Rebuilding an antibody's grip on a bacterial monooxygenase, mutation by mutation

The target is an antibiotic biosynthesis monooxygenase from an Anaerolineales bacterium, and the binder is an antibody variable fragment.

Target sequence: MYGTIAKVTAQPDKIEALRALAARLELAPGQIARYVYRMDANPQEYMLVAVFENRAAYQANATSPAQHKRFMELRSLLTADPEWHDGDIVDSQVQ

Starting heavy-chain and light-chain sequences, with residues numbered straight along each chain: VH: EVQLVESGGSVVQPGRALRLSCAASGITLSDYNMYWVRQAPGKGLEWLGVILSIGSKTYYADSVKGRFTISRDNSKNTLYLQMNSLRIEDTAVYYCAKSLGKNNPHSYEMAVWGQGTTVTVSS VL: QSVLTQPRSVSGSPGQSVTISCTGTSSDIIWADFVSWYQQHPGKAPKFMIYDGIKRPSGVPDRFSGSKSGNTASLIISGLQAEDEADYYCSSETDDGLVVFGGGTQLTVL

The two are predicted to dock like this:
Amino acid sequence: MYGTIAKVTAQPDKIEALRALAARLELAPGQIARYVYRMDANPQEYMLVAVFENRAAYQANATSPAQHKRFMELRSLLTADPEWHDGDIVDSQVQ
Amino acid sequence: EVQLVESGGSVVQPGRALRLSCAASGITLSDYNMYWVRQAPGKGLEWLGVILSIGSKTYYADSVKGRFTISRDNSKNTLYLQMNSLRIEDTAVYYCAKSLGKNNPHSYEMAVWGQGTTVTVSS
Amino acid sequence: QSVLTQPRSVSGSPGQSVTISCTGTSSDIIWADFVSWYQQHPGKAPKFMIYDGIKRPSGVPDRFSGSKSGNTASLIISGLQAEDEADYYCSSETDDGLVVFGGGTQLTVL
């Protein structure tokens, strides 16, 4: 499995729009899971976690026109570009 | 300090091919989206294409799609533009540029530019 | 396929302010959020001046600023100086992840 942990900061007046966007997004092809954390220390700060079957599935989505369109909508709600932290998922346990 | 240096520009006849190089220093080139942009004499800037930091995915402007190919050699920290079937209207200064964002396939900004290399297509 | 429209030329006197507009014709109304501005002196490579419509990179004087409203972005140059005489280009992204440039604006400082 492969994925990213992305730090994003919402514009102060866009927090509800960001939550609405997250609620309507479906999983991309090859995506296993998505987690959206609102950070306790800063309610404008979110961690977006995406889990994909493998690196190829992640990269195919990340470079697709459909994902670029979704990114532009997300970015319009943020103060800056996300901080992307891509990597292999070397251990996971789920119910 | 980040520096980009283009080379390989020359005078060529229509229908010929030419390969341009863009040598990068101060960065790992594969971490960034890398762009080619040209400017014909007395004209504006024309975006030609990109090679993304992730997956080596490429996109091209319609004006050059099918004729131009962007690639990179990570071992040489060098970006390339292969230009085939050259036309008189391809006469321009060719610039390479680096995205602002690292490891971000959506970074659209051209933060650092090379000095340019000149291609002249004439008979 | 999208086009960014800039005025062909603008002029101002030293110490004045000028505004250069960049208007998209795409159906995507958020284009102004992704506008970058570049300054180009004759015979030189373009220089990165503004991004995200409003943000100034390190080393760019604060008399250069950006604004955005709807599908239009503006570059504002206050306190004009002789060295500001140059061509200015906007750029933005298409829905397909391509980049387009405006036609360029020649700024003359009189």
């Amino acid at each position: 499995m492969y994925g990213t942990i992305a730090k994003v900061t919402a514009q102060p007046d866009k927090i509800e729009a960001l939550r609405a966007l997250a609620a309507r997004l479906e999983l991309a092809p090859g995506q296993i899971a998505r987690y959206v954390y609102r950070m306790d220390a800063n309610p404008q700060e979110y961690m977006l976690v995406a889990v994909f079957e493998n690196r190829a599935a992640y990269q195919a989505n990340a470079t697709s026109p459909a994902q670029h369109k979704r990114f532009m909508e997300l970015r319009s709600l943020l103060t800056a570009d996300p901080e992307w932290h891509d990597g292999d998922i070397v251990d996971s346990q789920v119910q | 300090e980040v520096q980009l240096v283009e080379s390989g520009g020359s005078v060529v006849q229509p229908g010929r091919a030419l390969r341009l190089s863009c040598a990068a220093s101060g960065i790992t080139l594969s971490d960034y989206n890398m762009y080619w942009v040209r400017q014909a004499p007395g004209k504006g800037l024309e975006w030609l294409g990109v090679i993304l930091s992730i997956g080596s995915k490429t996109y091209y402007a319609d004006s050059v799609k099918g004729r131009f190919t962007i690639s990179r050699d990570n071992s040489k920290n060098t970006l390339y533009l292969q230009m085939n079937s050259l036309r008189i209207e391809d006469t321009a200064v060719y610039y390479c540029a680096k995205s602002l964002g690292k490891n971000n396939p959506h970074s659209y900004e051209m933060a650092v530019w090379g000095q340019g290399t000149t291609v002249t297509v004439s008979s | 396929q999208s086009v960014l429209t800039q005025p062909r030329s603008v002029s101002g006197s030293p110490g004045q302010s000028v505004t250069i507009s960049c208007t998209g014709t795409s159906s995507d109304i958020i284009w102004a959020d992704f506008v970058s501005w570049y300054q180009q002196h004759p015979g030189k490579a373009p220089k990165f001046m503004i991004y995200d419509g409003i943000k100034r990179p390190s080393g760019v004087p604060d008399r250069f600023s950006g604004s955005k409203s709807g599908n239009t972005a503006s570059l504002i140059i206050s306190g004009l100086q002789a060295e500001d005489e140059a061509d200015y280009y906007c750029s933005s992204e298409t829905d397909d992840g391509l980049v387009v440039f405006g036609g360029g604006t020649q700024l003359t400082v009189l």

Both the structures and the verdicts below are computed: each mutant was judged from a predicted model of the complex and how favorable its interface looked, not from a laboratory measurement.

The first mutant paired heavy-chain L52T with light-chain D52G. In the parent sequence, heavy-chain Leu52, in CDR-H2, packed against target Thr63. Light-chain Asp52, in CDR-L2, formed a salt bridge with target Arg75, though it also sat near the like-charged Asp81. The double mutant is expected to be a weaker binder, so the parent sequence stayed as it was. Its model was too uncertain to read new contacts from. A likely reason is that threonine offers less greasy surface than leucine, while glycine has no charge to offer Arg75; the pair cannot be separated.

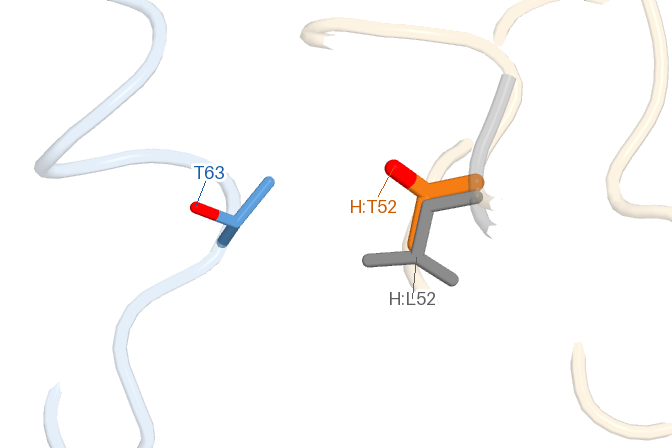
Heavy-chain L52T beside target Thr63, with the old side chain in gray, the new one in orange and the target in blue. These views use one predicted model apiece and draw its polar contacts as dashes; the discussion ignores those that don't recur across predictions.

Next came heavy-chain N103G with light-chain E93D. Asn103, in CDR-H3, only grazed target Trp84, while Glu93, in CDR-L3, hydrogen-bonded to target His68. The calculation saw almost no difference from the parent sequence, which was kept. Gly103 made no lasting contact, but Asp93 held the bond to His68 and also packed against His68 and Met72. Heavy-chain Tyr59 and Tyr108 picked up packing on Pro65 and His68. Aspartate is one carbon shorter than glutamate but has the same charge, which probably explains why the bond survived.

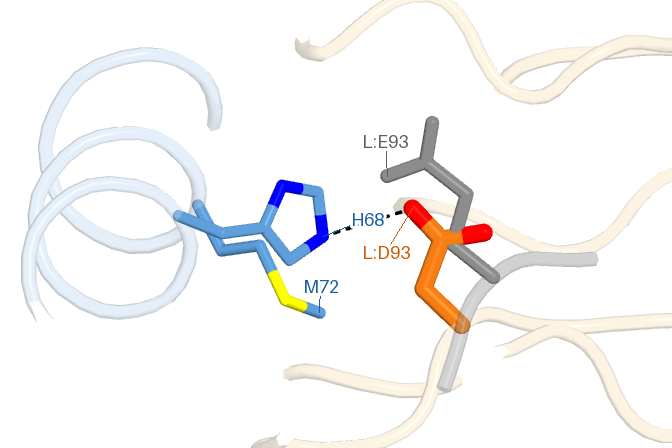
Light-chain E93D beside target His68 and Met72.

Heavy-chain P105I/H106D changed two neighbors in CDR-H3. Pro105 packed on target Ala62. His106 did more, packing against Gln67, His68 and Phe71 and hydrogen-bonding to His68. The predicted effect was negative, and the parent sequence remained in place. No trustworthy placement emerged for either new residue. One plausible cause is the loss of the histidine ring, since aspartate is smaller and not aromatic and so suits a neighbor like Phe71 less well. P105I may have contributed too.

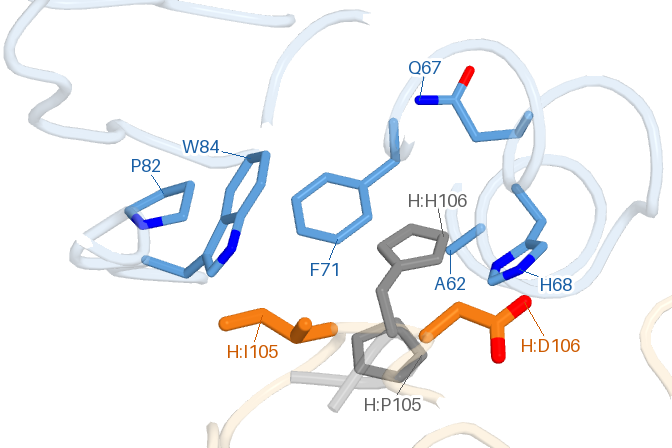
Heavy-chain P105I and H106D near target Ala62, Gln67, His68, Phe71, Pro82 and Trp84.

Heavy-chain G55A/Y108R touched two loops at once. Gly55, in CDR-H2, lightly brushed target Gln59, and Tyr108, in CDR-H3, had no lasting contact with the target. This mutant scored far above the parent sequence, a large predicted gain, and both mutations were carried forward. Ala55 still only brushed Gln59, but Arg108 now packed on His68, and heavy-chain Tyr59 added packing on Pro65. Arginine's long side chain may simply cover more of His68. Because the mutations arrived together, neither can claim the gain alone.

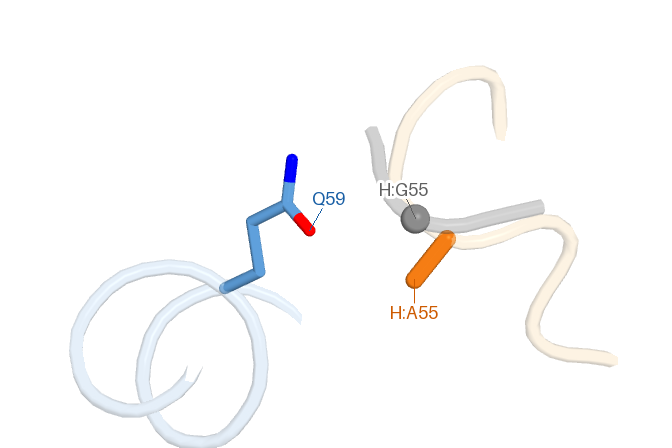
Heavy-chain G55A beside target Gln59.

On this new parent sequence, heavy-chain I54T/K57L altered two more CDR-H2 positions. Ile54 packed on target Gln59 and Thr63, and Lys57 packed on Thr63 as well. The double mutant was strongly disfavored by the calculation and was not kept. Its model gave no dependable view of either new side chain. The smaller, more polar threonine probably fills the space around Thr63 less well than isoleucine did, but the share owed to K57L is unknown.

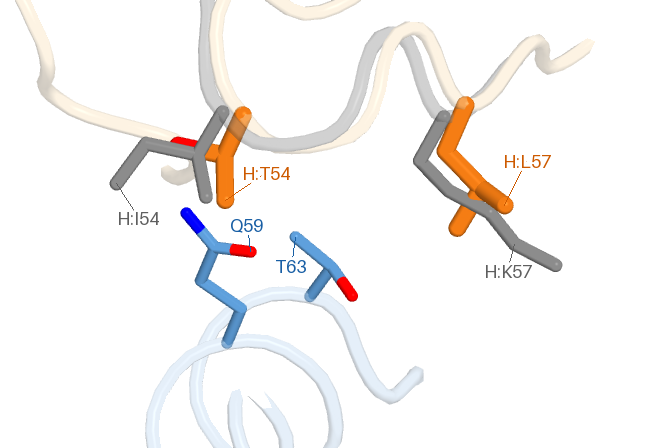
Heavy-chain I54T and K57L near target Gln59 and Thr63.

Light-chain D52E/E93Q tested the acidic residues of CDR-L2 and CDR-L3. Asp52 bridged to target Arg75 with Asp81 uncomfortably close, and Glu93 hydrogen-bonded to His68 while packing on Met72. The mutant was predicted to bind about as well as the parent sequence, which therefore did not change. Glu52 kept both the salt bridge and the awkward proximity to Asp81; Gln93 kept both of its contacts. Light-chain Asp95 also gained packing on Lys69. The result makes sense if position 52 needs mainly a negative charge and position 93 mainly a polar group.

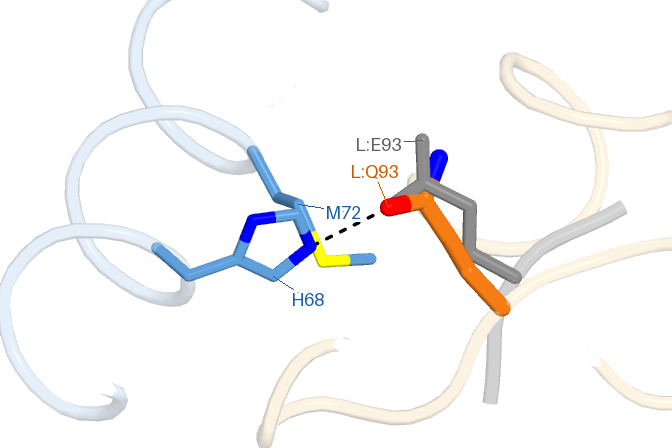
Light-chain E93Q beside target His68 and Met72.

Heavy-chain N104D was then combined with light-chain E93D. Asn104, in CDR-H3, hydrogen-bonded to target Asp81 and packed on Trp84; Glu93 had the same roles as before. Again the prediction was essentially level, and the parent sequence was retained. Asp104 lost its steady contacts, perhaps because its negative charge is unwelcome near Asp81. Asp93 preserved the bond to His68 and the packing on Met72. Light-chain Lys55 lost its hydrogen bond to the backbone of Thr79. Why these losses cost so little is not clear from the contacts.

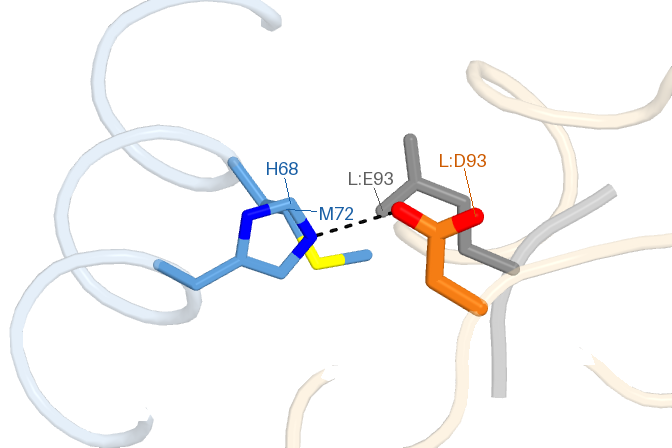
Light-chain E93D, now in the updated parent sequence, beside target His68 and Met72.

The following mutant joined heavy-chain I54K to light-chain D33Y. Ile54 packed on target Gln59 and Thr63, while Asp33, in CDR-L1, made only a glancing contact with Ser76. This pair is expected to be a weaker binder than the parent sequence, and it was set aside. Lys54 formed a hydrogen bond to Tyr58 and a salt bridge with Asp86, and Tyr33 packed on Ser76. So new contacts did appear, yet the calculation did not reward them. Losing isoleucine's greasy packing on Gln59 and Thr63 may have mattered more.

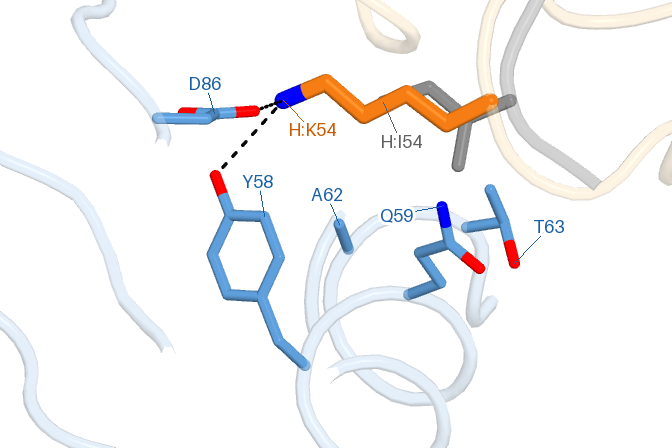
Heavy-chain I54K among target Tyr58, Gln59, Ala62, Thr63 and Asp86.

Heavy-chain A55P/R108K revisited the two positions changed earlier. Ala55 lightly touched target Gln59, and Arg108 packed on His68. The predicted loss was large, and the parent sequence kept its alanine and arginine. The modelled pose was too unsure to show what the new residues did. Proline's rigid ring may not suit the CDR-H2 loop, and lysine, though it keeps the positive charge, lacks arginine's broad, flat end. Either change could be responsible.

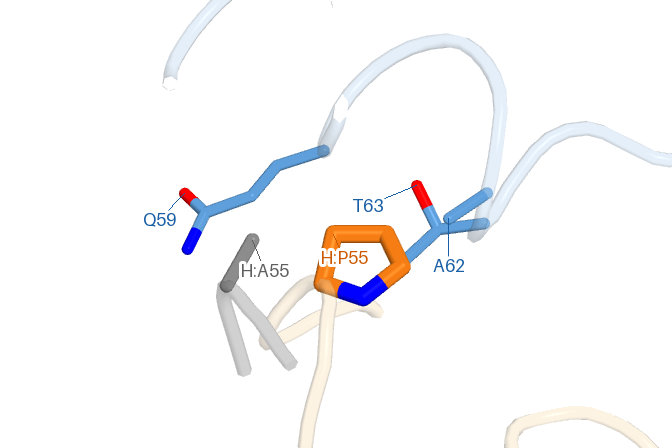
Heavy-chain A55P near target Gln59, Ala62 and Thr63, with the variant laid onto the earlier design's pose.

Heavy-chain P105L and light-chain F34L came next. Pro105 packed on target Ala62, and Phe34, in CDR-L1, packed on Met72 and Arg75. The mutant scored far below the parent sequence, which went on unchanged. Oddly, both leucines kept the contacts of the residues they replaced, and light-chain Trp31 and Asp95 gained packing on Met72 and Lys69. Elsewhere, heavy-chain Ile54 lost Thr63 and Asn104 lost Trp84. Those losses, plus the missing aromatic ring at position 34, may account for part of the drop, but the contacts do not fully explain its size.

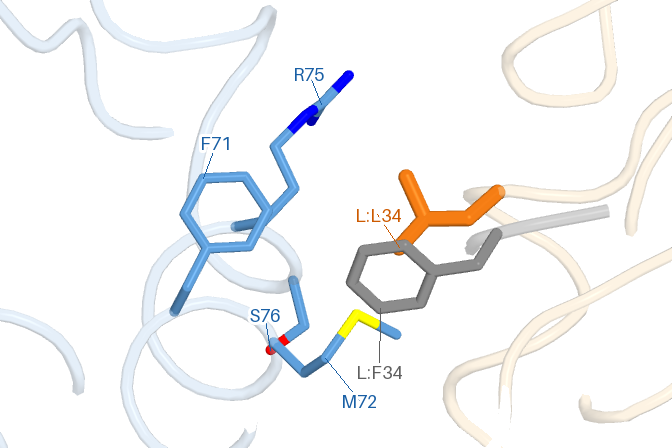
Light-chain F34L beside target Phe71, Met72, Arg75 and Ser76.

Heavy-chain R108S was paired with light-chain I30G. Arg108 packed on target His68, and Ile30, in CDR-L1, packed on Met72, Glu73 and Ser76. The mutant is expected to be a much weaker binder, so neither mutation was adopted. Both new residues lost steady contact with the target. Size is the natural explanation: serine is far shorter than arginine, and glycine has no side chain with which to cover Met72.

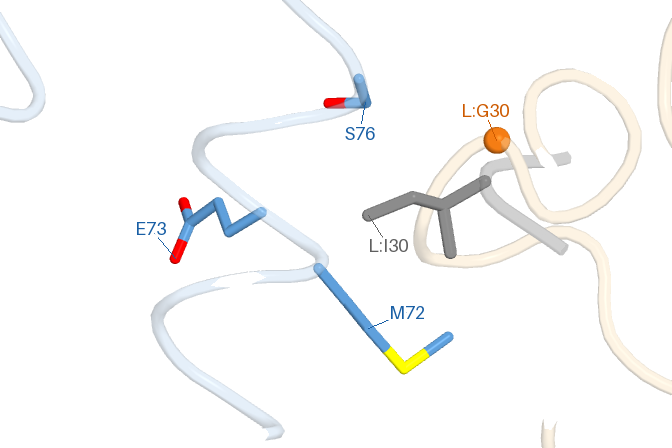
Light-chain I30G beside target Met72, Glu73 and Ser76.

Heavy-chain K57Y/N103R put larger side chains into CDR-H2 and CDR-H3. Lys57 packed on target Thr63, and Asn103 merely skimmed Trp84. The calculation placed this mutant level with the parent sequence, so there was no reason to switch. Tyr57 still packed on Thr63, and Arg103 still only skimmed Trp84. Light-chain Asp95 gained packing and a salt bridge with Lys69, while heavy-chain Pro105 lost Ala62. Position 57 may need little more than enough bulk to cover Thr63.

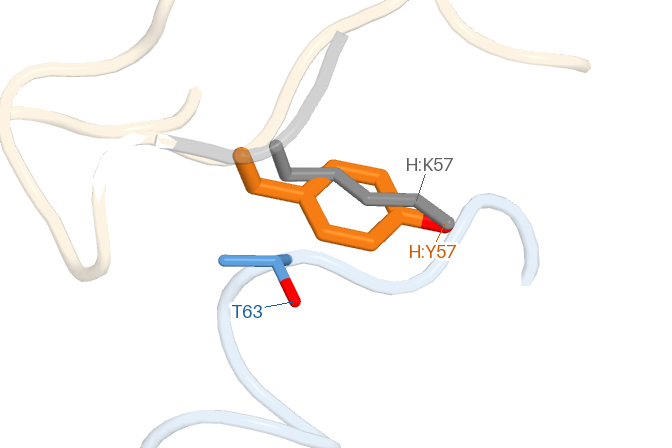
Heavy-chain K57Y beside target Thr63.

Heavy-chain Y59S/R108Q followed. Tyr59, in CDR-H2, hydrogen-bonded to the backbone of target Thr63 and packed on Pro65, and Arg108 packed on His68. The predicted effect was strongly negative, leaving the parent sequence in force. Ser59 lost all steady contact, whereas Gln108 still packed on His68. Heavy-chain Lys57 gained a hydrogen bond to the backbone of Thr63, but Asn104 lost its packing on Trp84. Serine is probably too small to replace the tyrosine ring, though R108Q may share the blame.

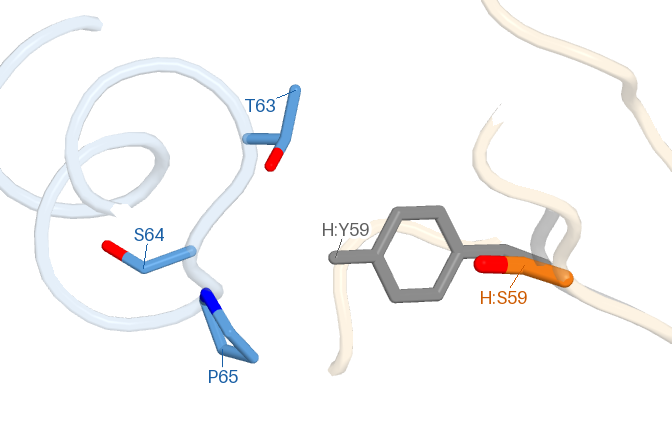
Heavy-chain Y59S beside target Thr63, Ser64 and Pro65.

Heavy-chain A55D/R108Y again altered both positions from the earlier pair, this time returning residue 108 to its original tyrosine. Ala55 lightly touched target Gln59, and Arg108 packed on His68. A large predicted loss followed, and the parent sequence held. The new contacts could not be read with any confidence. Aspartate brings a charge where a small, neutral residue had sat, and tyrosine gives up arginine's positive charge, but the pair does not show which change hurt.

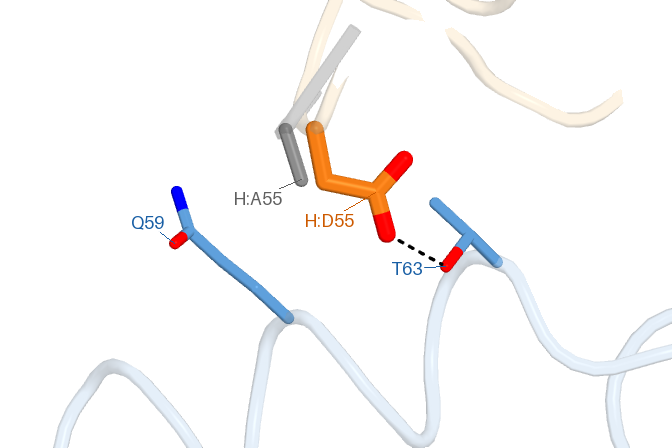
Heavy-chain A55D beside target Gln59 and Thr63.

Heavy-chain L52Y and light-chain I30L were tried together. Leu52 packed on target Thr63, and Ile30 on Met72, Glu73 and Ser76. The mutant was disfavored by the calculation and not carried on. Tyr52 kept its packing on Thr63, but Leu30 kept only Glu73. Heavy-chain Pro105 gained packing on Thr63 and Arg108 a hydrogen bond to His68, while Asn104 lost Trp84. Leucine is the same size as isoleucine but branched differently, which may be why it fitted less well against Met72.

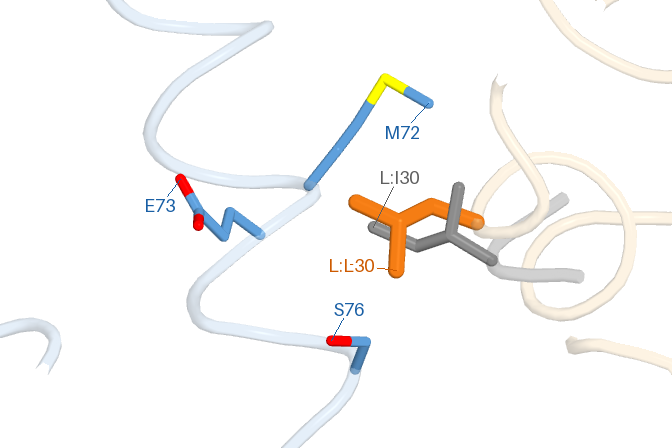
Light-chain I30L beside target Met72, Glu73 and Ser76.

Heavy-chain S53N/G101S changed two residues, Ser53 in CDR-H2 and Gly101 in CDR-H3, that had no steady contact with the target. The mutant is predicted to be a far stronger binder, and both mutations entered the parent sequence. Asn53 still touched nothing steadily, but Ser101 hydrogen-bonded to target Asp81 and packed on it. Nearby, Asn103 formed a backbone-to-backbone hydrogen bond with Trp84, and Asn104 gained a hydrogen bond to Trp84. Light-chain Asp52 no longer crowded Asp81, though heavy-chain Ile54 lost Gln59 and Pro105 lost Ala62. Serine's hydroxyl is a sensible partner for Asp81, but a contribution from S53N cannot be excluded.

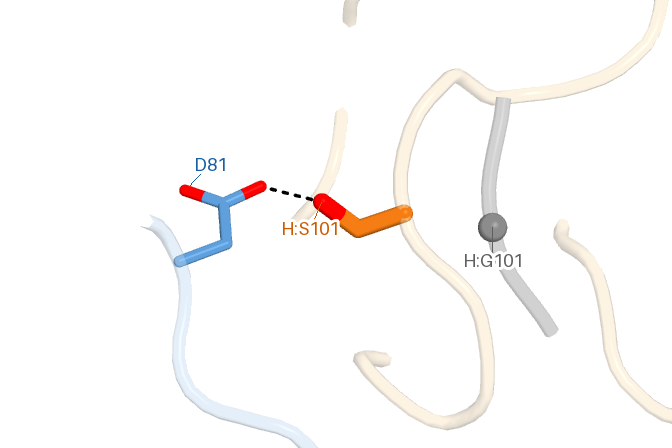
Heavy-chain G101S beside target Asp81.

Heavy-chain S101A with light-chain D95S probed that new contact. Ser101 hydrogen-bonded to and packed on target Asp81, and Asp95, in CDR-L3, lightly touched Lys69. The mutant scored below the parent sequence, so the serine stayed. Ala101 still packed on Asp81 but had no hydroxyl to bond with it, and Asn104 lost its own hydrogen bond to Asp81. Ser95 now brushed Pro65 instead, and Ile54 regained Gln59. The lost polar contacts at Asp81 are the likelier cause, with D95S a possible contributor.

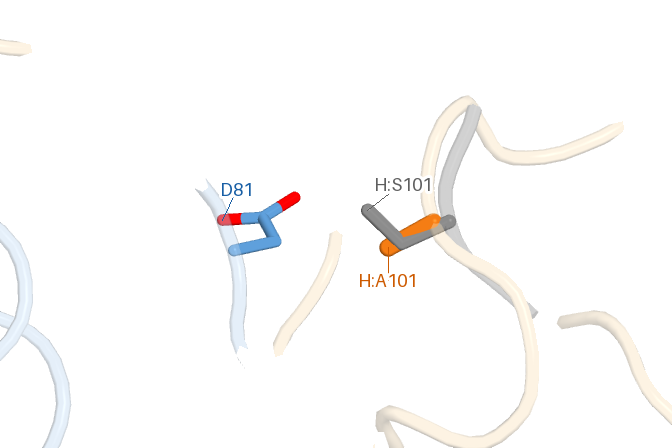
Heavy-chain S101A beside target Asp81.

Heavy-chain Y59W/N103D reworked CDR-H2 and CDR-H3 together. Tyr59 hydrogen-bonded to the backbone of target Thr63, and Asn103 shared its backbone-to-backbone hydrogen bond with Trp84. The predicted effect was negative, and the parent sequence stood. Trp59 kept its bond to Thr63 and packed more widely, on Ser64, Pro65 and His68. Asp103, however, lost the backbone bond, Asn104 lost its hydrogen bond to Trp84, and Ser101 lost its packing on Asp81. The added ring surface apparently did not make up for those losses.

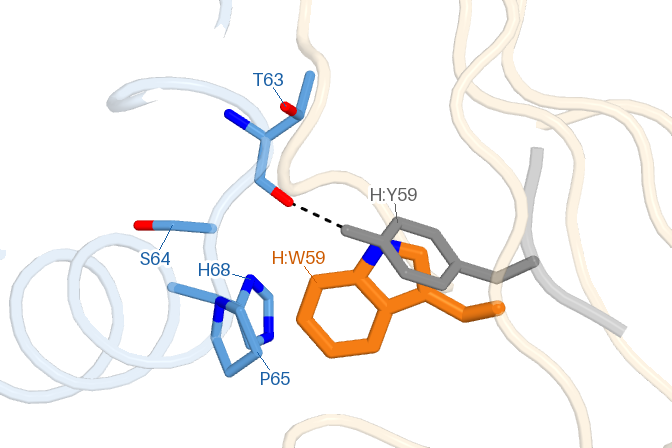
Heavy-chain Y59W beside target Thr63, Ser64, Pro65 and His68.

The best design overall therefore carries four heavy-chain mutations, S53N/G55A/G101S/Y108R, on an unchanged light chain, and it is predicted to be a far stronger binder than the starting antibody.

Final heavy-chain and light-chain sequences: VH: EVQLVESGGSVVQPGRALRLSCAASGITLSDYNMYWVRQAPGKGLEWLGVILNIASKTYYADSVKGRFTISRDNSKNTLYLQMNSLRIEDTAVYYCAKSLSKNNPHSREMAVWGQGTTVTVSS VL: QSVLTQPRSVSGSPGQSVTISCTGTSSDIIWADFVSWYQQHPGKAPKFMIYDGIKRPSGVPDRFSGSKSGNTASLIISGLQAEDEADYYCSSETDDGLVVFGGGTQLTVL

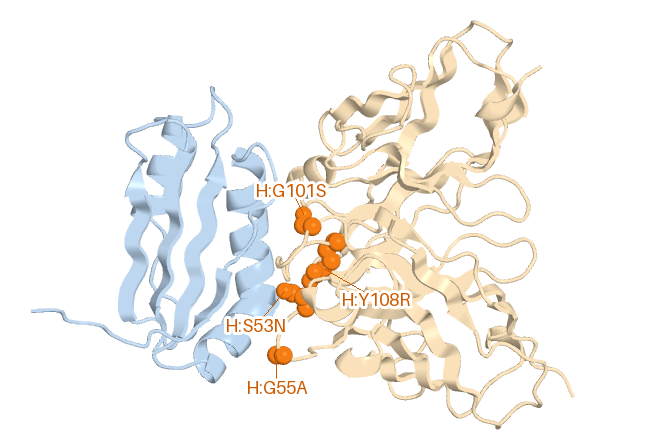
The whole final complex, with the target in pale blue, the binder in pale orange and the side chains that differ from the start as orange spheres.

What does this target want from a binder? Around target Thr63, the predictions favor a snug CDR-H2: greasy side chains at heavy-chain 52 and 54, a small residue such as alanine at 55, and tyrosine at 59 to reach the Thr63 backbone. Polar or charged replacements at 54, proline or aspartate at 55, and serine at 59 all appeared in disfavored mutants. Position 57 looks more forgiving, since tyrosine did as well as lysine.

On the CDR-H3 side, the predictions favor serine at 101 and asparagine at 104 facing Asp81 and Trp84, and histidine at 106 against His68 and Phe71. Arginine at 108 is well supported: lysine, serine, glutamine and tyrosine all came with large predicted losses, although always alongside another mutation. Proline at 105 is best left alone.

On the light chain, the predictions favor isoleucine at 30 and phenylalanine at 34 to cover Met72, a negative charge at 52 for Arg75, and a polar side chain at 93 for His68, where glutamate, aspartate and glutamine performed alike. The main things to avoid are shrinking the residues that cover Thr63 and Met72, removing the charge that meets Arg75, and trading established packing for new polar contacts elsewhere. Most of these lessons come from paired mutations, so they are best treated as leads to test one change at a time.